Interviewer: The target is phospholipase D from Bacillaceae, with this sequence: MELLTAAGFTLIAGAVSYVAYRKYQAISEKSTDYIFSRSNRSPKEELLQIINETNHTLDVAVFILTEEDFVTHICKASKRGVHVRVLTDDNQVKTLSKQTANVHRLLHCGVPIKVNNHEGIMHLKMMIADQKVITAGSYNFTYSAEHRNDELIVIMRDRKMAQEWTKVFNAKWKDSRNYKSYHLLPGKKYA

The starting minibinder is: SDPILHDLQDMLAQLNLQINDARQAAKPTGDPDGDPTVKALKRQLEAVMQIDKDYLKMKAALAQ

Structure prediction before any mutation:
Amino acid sequence: MELLTAAGFTLIAGAVSYVAYRKYQAISEKSTDYIFSRSNRSPKEELLQIINETNHTLDVAVFILTEEDFVTHICKASKRGVHVRVLTDDNQVKTLSKQTANVHRLLHCGVPIKVNNHEGIMHLKMMIADQKVITAGSYNFTYSAEHRNDELIVIMRDRKMAQEWTKVFNAKWKDSRNYKSYHLLPGKKYA
Amino acid sequence: SDPILHDLQDMLAQLNLQINDARQAAKPTGDPDGDPTVKALKRQLEAVMQIDKDYLKMKAALAQ
């Protein structure tokens, strides 16, 4: 009776430890990938796939947003219940007709938009998906980045780094002095 | 896709970067927006914005 009880407890404790170890291993696994434009791989396809796989949160900071496919996929993520935030450049939104239209589409999908309110430019080109996947590099969300320019993206699957970068994004998002909410003008809806 | 529209967006994006650089260079004057280079670039930006607007109007008219 005692030997069976002790053996049973030891087997259960061992199984719990093994399951916890396997879960920790999966959570802590890291990878880095990279994609050059003008190659046999498409940066756009990979970025869109990351958006499509996002289940919980998506943080986007991008300088130029004129390619409609990104907006379509971000809107689909928002409709799935993903909490999306987009930070972009104020002057680009004001002057590029395609970026103005794309930002308006995102607002209509329920995606909050912020723009910089400082003397510099918002020059980031990055995403943070589910606080576990980061993308960064030179690639703006444009036709030219996919079809004309030499561009690089780096994809890091690293929960610790993604959580640290999320803290940086949060700090910008909450800084109402240097970043402001973008709103639709009341009269624009009627026109 | 529309290559004219893509080119117009690229031109506008480049002009915004050039204006920012010219404003930074003119900051020591205390009036960066009054700098002649900044003013000239802003006039170019406004001209290209008008072309972008007119092109979109033409496209909308042709789609009907």

All structures and outcomes here are computed rather than measured, with each effect judged by comparing predicted interfaces. What does P3L+Q9N do?

Designer: It ranks better and becomes the parent. In the binder's first helix, Pro3 only grazes target Arg148, whereas Leu3 rests against target Tyr143. The shorter Asn9 keeps the glutamine's hydrogen bonds to target Ser97 and the Ser97 and Lys98 backbone, and leans on target Leu96 instead of Thr66. Binder Asp10 loses its salt bridge to target Arg148. Either substitution could supply the gain.

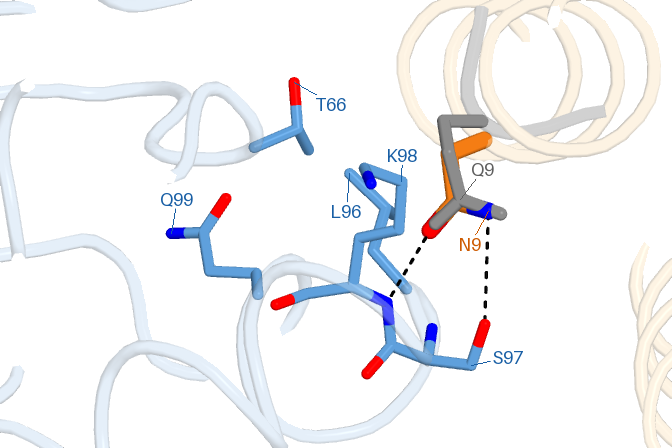
Q9N beside target Thr66, Leu96, Ser97 and Lys98, with the old side chain gray, the new one orange and target residues blue. Throughout, dashed lines are the polar contacts of just the one model drawn; the text goes by what most predictions agree on, which may be fewer bonds.

Interviewer: How does L3Q+D7Y+A13Q compare?

Designer: It ranks far worse, and the binder cannot be placed reliably. The parent's Leu3 meets target Tyr143, Asp7 pairs with target Arg148, and Ala13 nestles against target Ile64 and Leu96. Glutamine may be too large and polar for that last spot, but the effects are not separated.

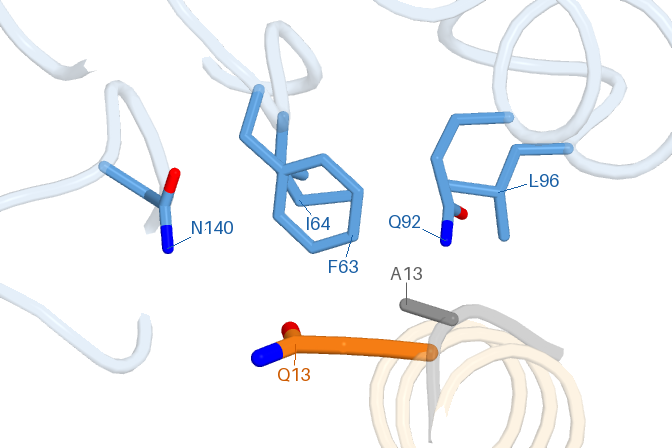
A13Q near target Phe63, Ile64, Gln92 and Leu96.

Interviewer: And N9E alone?

Designer: It is predicted to destabilize the complex greatly. Binder Glu9 hydrogen-bonds to target Thr66 but gives up the asparagine's hold on target Leu96, Ser97 and Lys98. An amide can donate hydrogen bonds as well as accept them, which probably suits this stretch of backbone better than a carboxylate does.

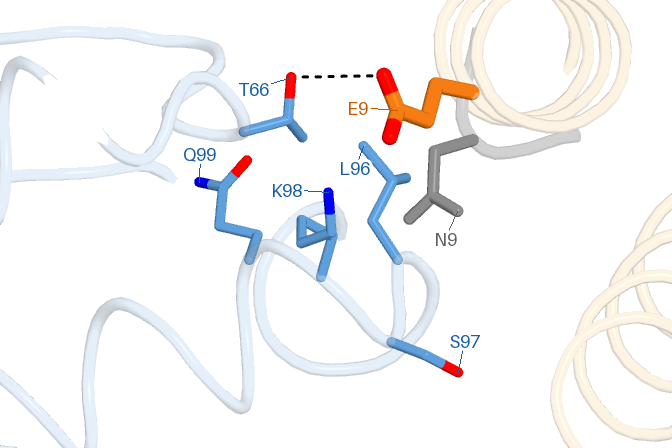
N9E with target Thr66 and Leu96 through Gln99.

Interviewer: What about M49Q, in the binder's second helix?

Designer: That mutant ranks worse. Both side chains lie against target Thr95, so the contacts do not explain it. Methionine may simply be a better partner for the threonine's methyl group.

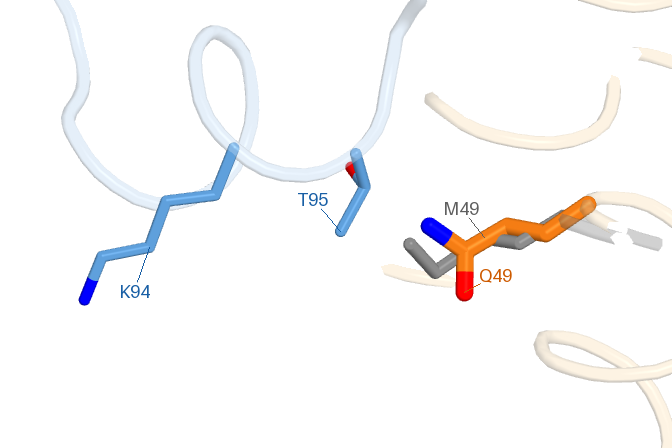
M49Q beside target Lys94 and Thr95.

Interviewer: What happens with L3E+H6D+D7F?

Designer: Together they are predicted to destabilize the complex. Binder Asp6 forms a salt bridge to target Lys98, but loses the histidine's contact with target Tyr143, which Glu3 only brushes. Phe7 cannot keep the salt bridge to target Arg148. One new charge pair apparently does not repay those losses.

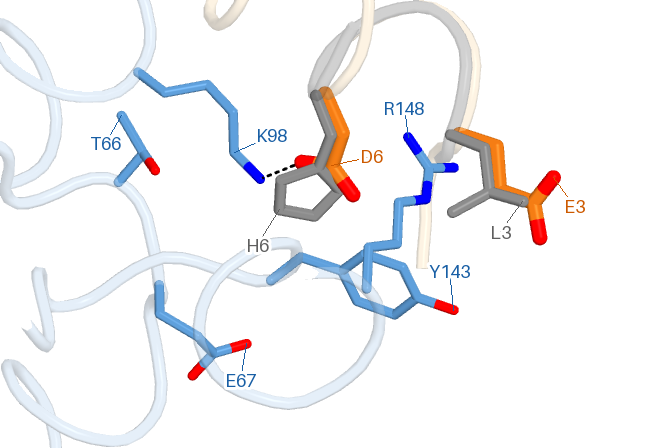
H6D and L3E near target Lys98, Tyr143 and Arg148.

Interviewer: How does N20H fare?

Designer: It is predicted to stabilize the complex and is carried forward. In the binder's first helix, Asn20 touches target Ile121, while His20 also covers Gly120 of the same loop. The flat ring probably offers more surface to a glycine, whose lack of a side chain allows a close approach.

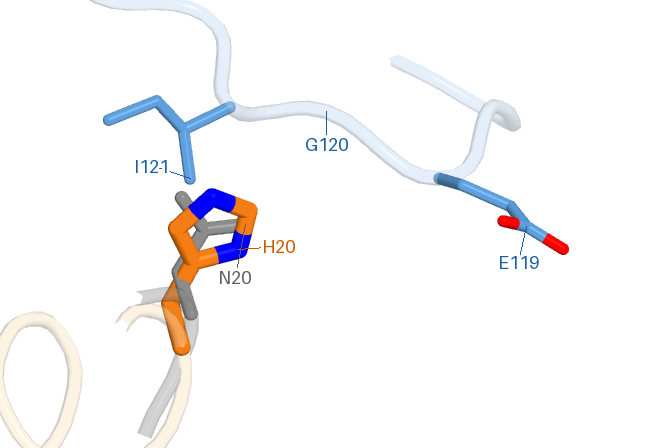
N20H beside target Glu119, Gly120 and Ile121.

Interviewer: And Q14N+T29S?

Designer: The ranking hardly moves, so the parent stays. Neither of these first-helix positions holds a lasting contact with the target, before or after.

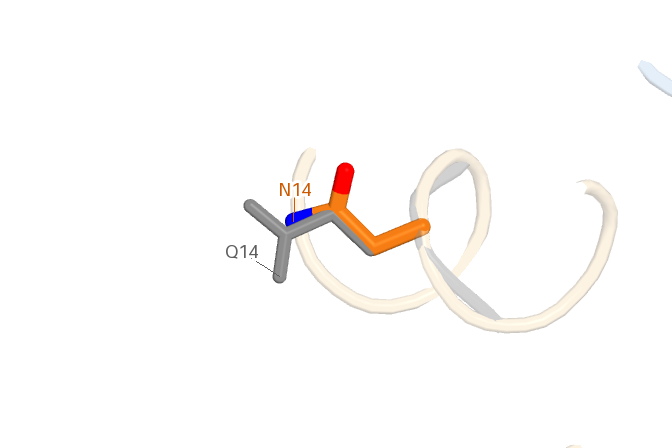
Q14N, with no target residue near enough to draw.

Interviewer: What does L5G do?

Designer: It ranks far worse. Binder Leu5 leans on target Lys98, and glycine loses that contact. Nearby, binder Asn9 loses its hydrogen bonds to target Ser97 and its contact with Leu96. In this parent, the leucine may help keep the start of the helix seated.

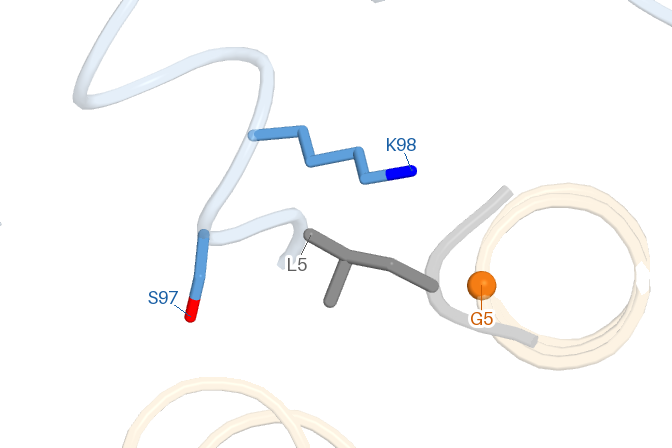
L5G beside target Ser97 and Lys98.

Interviewer: What about H6F+L12F?

Designer: The pair is predicted to destabilize the complex severely, leaving no dependable binding geometry. In the parent, His6 touches target Lys98 and Tyr143, and Leu12 meets target Leu96. Either phenyl ring might crowd its site, but I cannot say which.

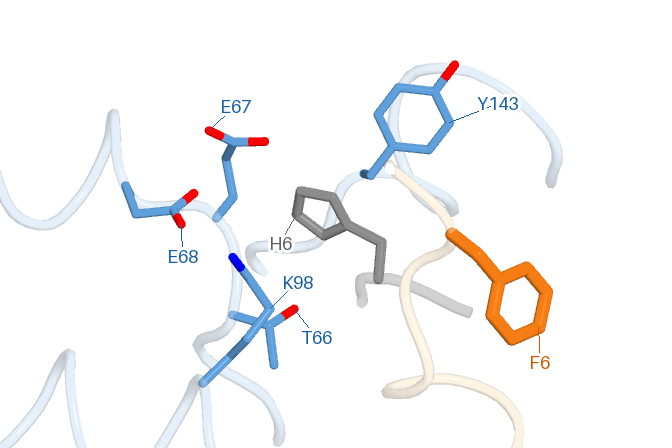
H6F laid onto the parent's pose, near target Thr66, Glu67, Lys98 and Tyr143.

Interviewer: And H20M+Q24S+D52S?

Designer: This mutant ranks far worse, and its placement is uncertain. It removes the binder's His20 ring from target Gly120 and Ile121, and replaces second-helix Asp52, which hydrogen-bonds to target Ser97. Binder Gln24 only skims target Glu119, so it seems the least likely cause.

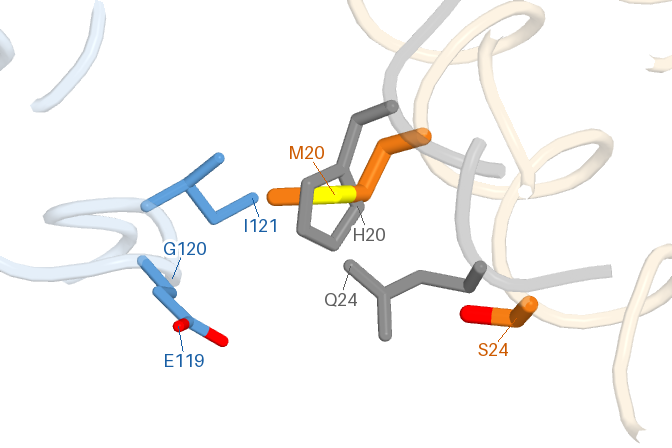
H20M and Q24S near target Glu119, Gly120 and Ile121.

Interviewer: How does A13I+Q14N+L17I come out?

Designer: It ranks far below the parent, with no trustworthy docking. Q14N makes little difference alongside T29S, which points toward the other two. The parent's Ala13 fits against target Ile64 and Leu96, and Leu17 against target Phe63. Isoleucine branches close to the backbone and may fit this hydrophobic patch poorly.

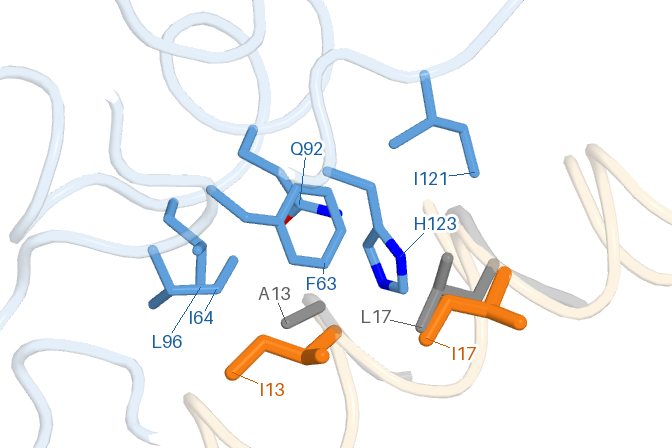
A13I and L17I near target Phe63, Ile64 and Leu96.

Interviewer: What about T29S by itself?

Designer: It ranks about level with the parent and is not kept. Neither side chain at binder position 29 engages the target, so losing a methyl group appears to matter little.

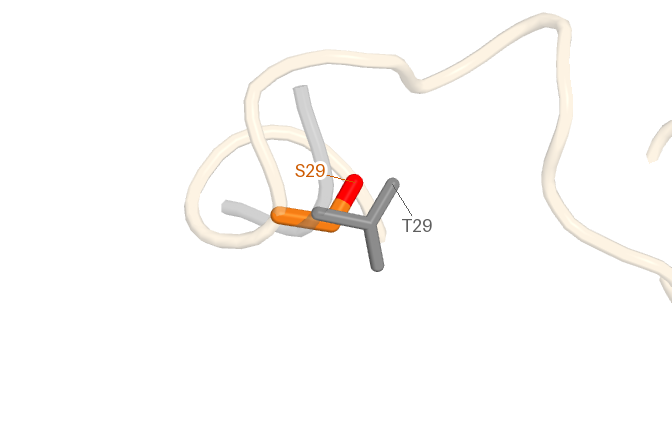
T29S, with no target residue close enough to show.

Interviewer: And D52L?

Designer: A large destabilization is predicted, and the mutant's contacts are too uncertain to read. Leucine cannot make the side-chain hydrogen bond from binder Asp52 to target Ser97. As the only substitution, it suggests that this polar contact is an important anchor.

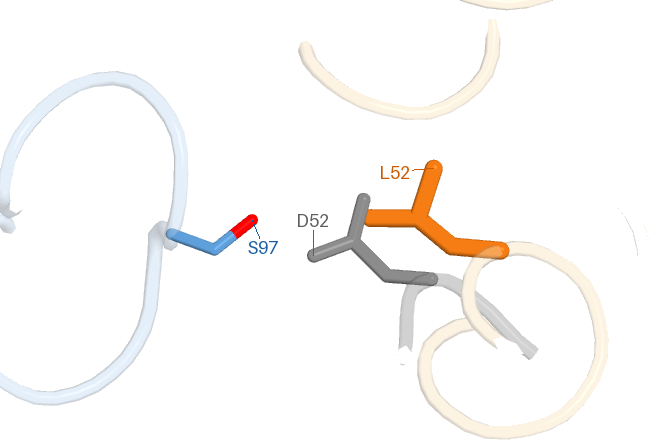
D52L beside target Ser97.

Interviewer: What comes of L17M+K27F+D52H?

Designer: It ranks far worse, without a reliable arrangement on the target. In the parent, Leu17 meets target Phe63, Lys27 just reaches target Glu119, and Asp52 bonds to target Ser97. Losing the aspartate could be enough, given D52L, though the others may contribute.

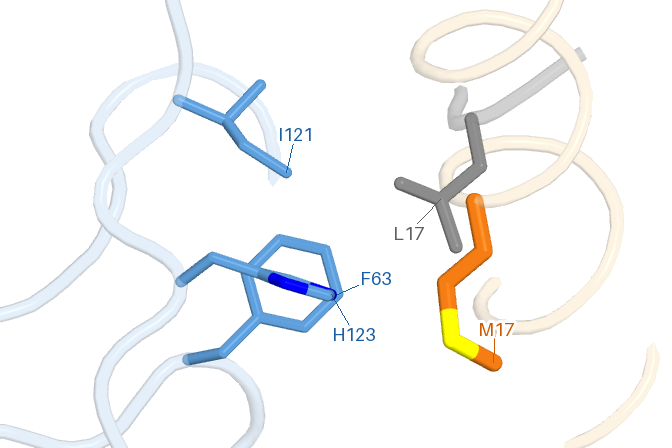
L17M near target Phe63, Ile121 and His123.

Interviewer: How about L12M+L17A+Q24Y?

Designer: These are predicted to destabilize the complex strongly. Binder Met12 keeps the leucine's contact with target Leu96, but Ala17 no longer reaches target Phe63, and Tyr24 loses a faint contact with target Glu119. Uncovering the phenylalanine is the likeliest cost.

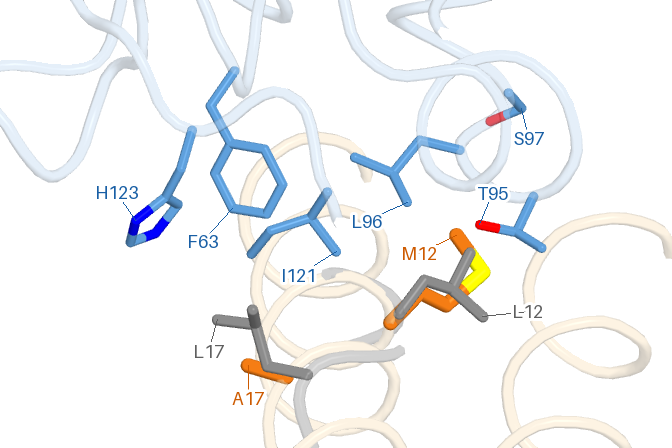
L12M and L17A near target Phe63, Leu96 and Ile121.

Interviewer: And L45S+M49L?

Designer: The mutant ranks worse. In the binder's second helix, Ser45 loses the leucine's light touch on target Thr95, and Leu49 only grazes that threonine where methionine sits firmly against it. Methionine's longer reach may matter, although L45S could share the blame.

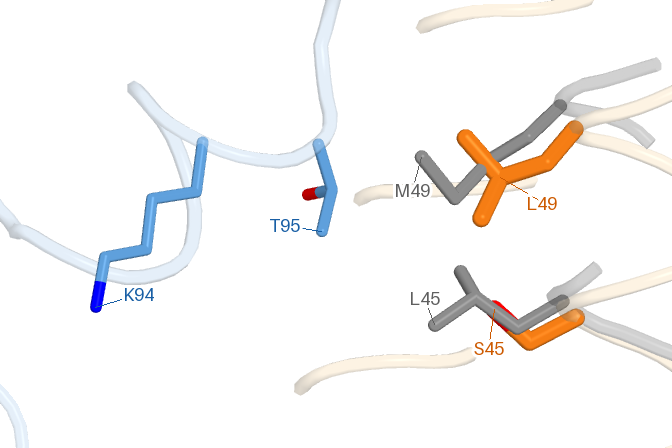
M49L and L45S beside target Lys94 and Thr95.

Interviewer: What does L5G+L12M+E46K do?

Designer: It ranks better and becomes the parent. Binder Gly5 has only slight contact with target Lys98, Met12 takes over the leucine's place against target Leu96, and second-helix position 46 has no steady partner on the target either way. L5G alone ranks far worse on the same parent, so L12M, E46K or both apparently change its effect. The contacts at these positions do not explain how.

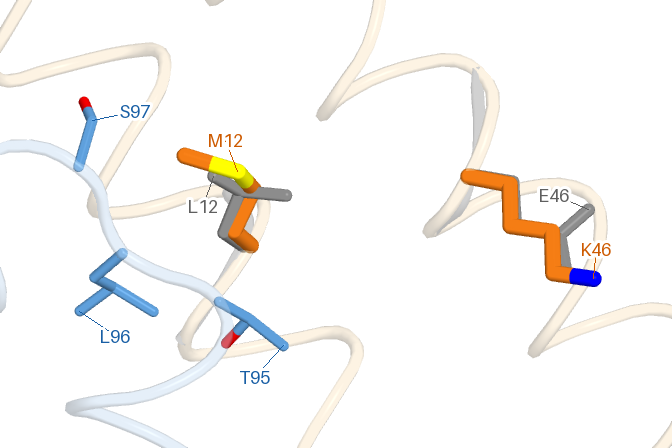
L12M and E46K with target Thr95, Leu96 and Ser97.

Interviewer: And S1G+N9D+D52I?

Designer: That combination is predicted to destabilize the complex sharply, and no credible placement emerges. The parent's Ser1, at the chain's tip, merely brushes target Tyr143, but its Asn9 and Asp52 both hydrogen-bond to target Ser97. Replacing both probably undoes that anchor, consistent with N9E and D52L.

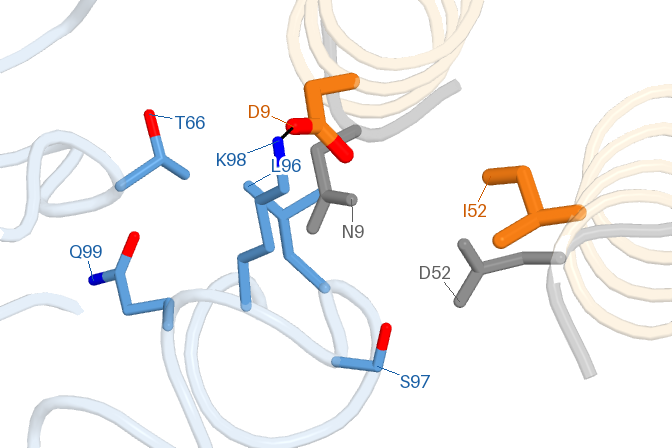
N9D and D52I near target Thr66, Leu96, Ser97 and Lys98.

Interviewer: Which design ranks best overall?

Designer: The one carrying P3L+L5G+Q9N+L12M+N20H+E46K. It ranks far better than the start, and its interface is predicted with confidence. Its sequence is: SDLIGHDLNDMMAQLNLQIHDARQAAKPTGDPDGDPTVKALKRQLKAVMQIDKDYLKMKAALAQ

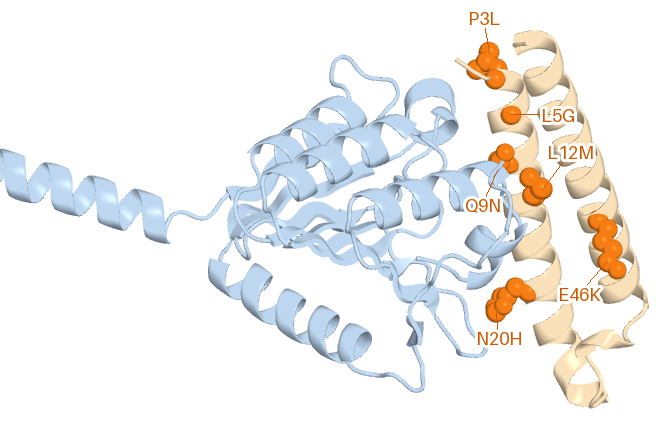
The whole final complex, with the target pale blue, the binder pale orange and side chains that differ from the start as orange spheres.

Interviewer: So what does this target want from a binder?

Designer: The predictions favor a polar anchor around target Ser97 and Lys98, supplied by a neutral amide at binder position 9 and aspartate at 52. Beside it, they favor closely fitted nonpolar side chains: small Ala13 against target Ile64 and Leu96, Leu17 against target Phe63, methionine or leucine at 12 against target Leu96, and Met49 against target Thr95.

Toward one end of the first helix, binder His20 suits the target's Gly120 and Ile121 loop. At the other, binder Leu3 and His6 cover target Tyr143, while Asp7 pairs with target Arg148. The final model also has salt bridges from binder Asp2 to target Lys98 and from Lys27 to target Glu119, plus hydrogen bonds from Asp10 to target Ser144 and from Asn16 to target Gln92 and Thr95, though none of these is tested alone.

The predictions disfavor an acid at binder position 9, replacing Asp52, and glutamine at 49. Bulkier residues at 13, replacements for Leu17 and phenylalanine at 6 or 12 also look risky, but that evidence comes only from combined substitutions. Glycine at 5 is best avoided by itself, since it is favored only in the company of Met12 and Lys46.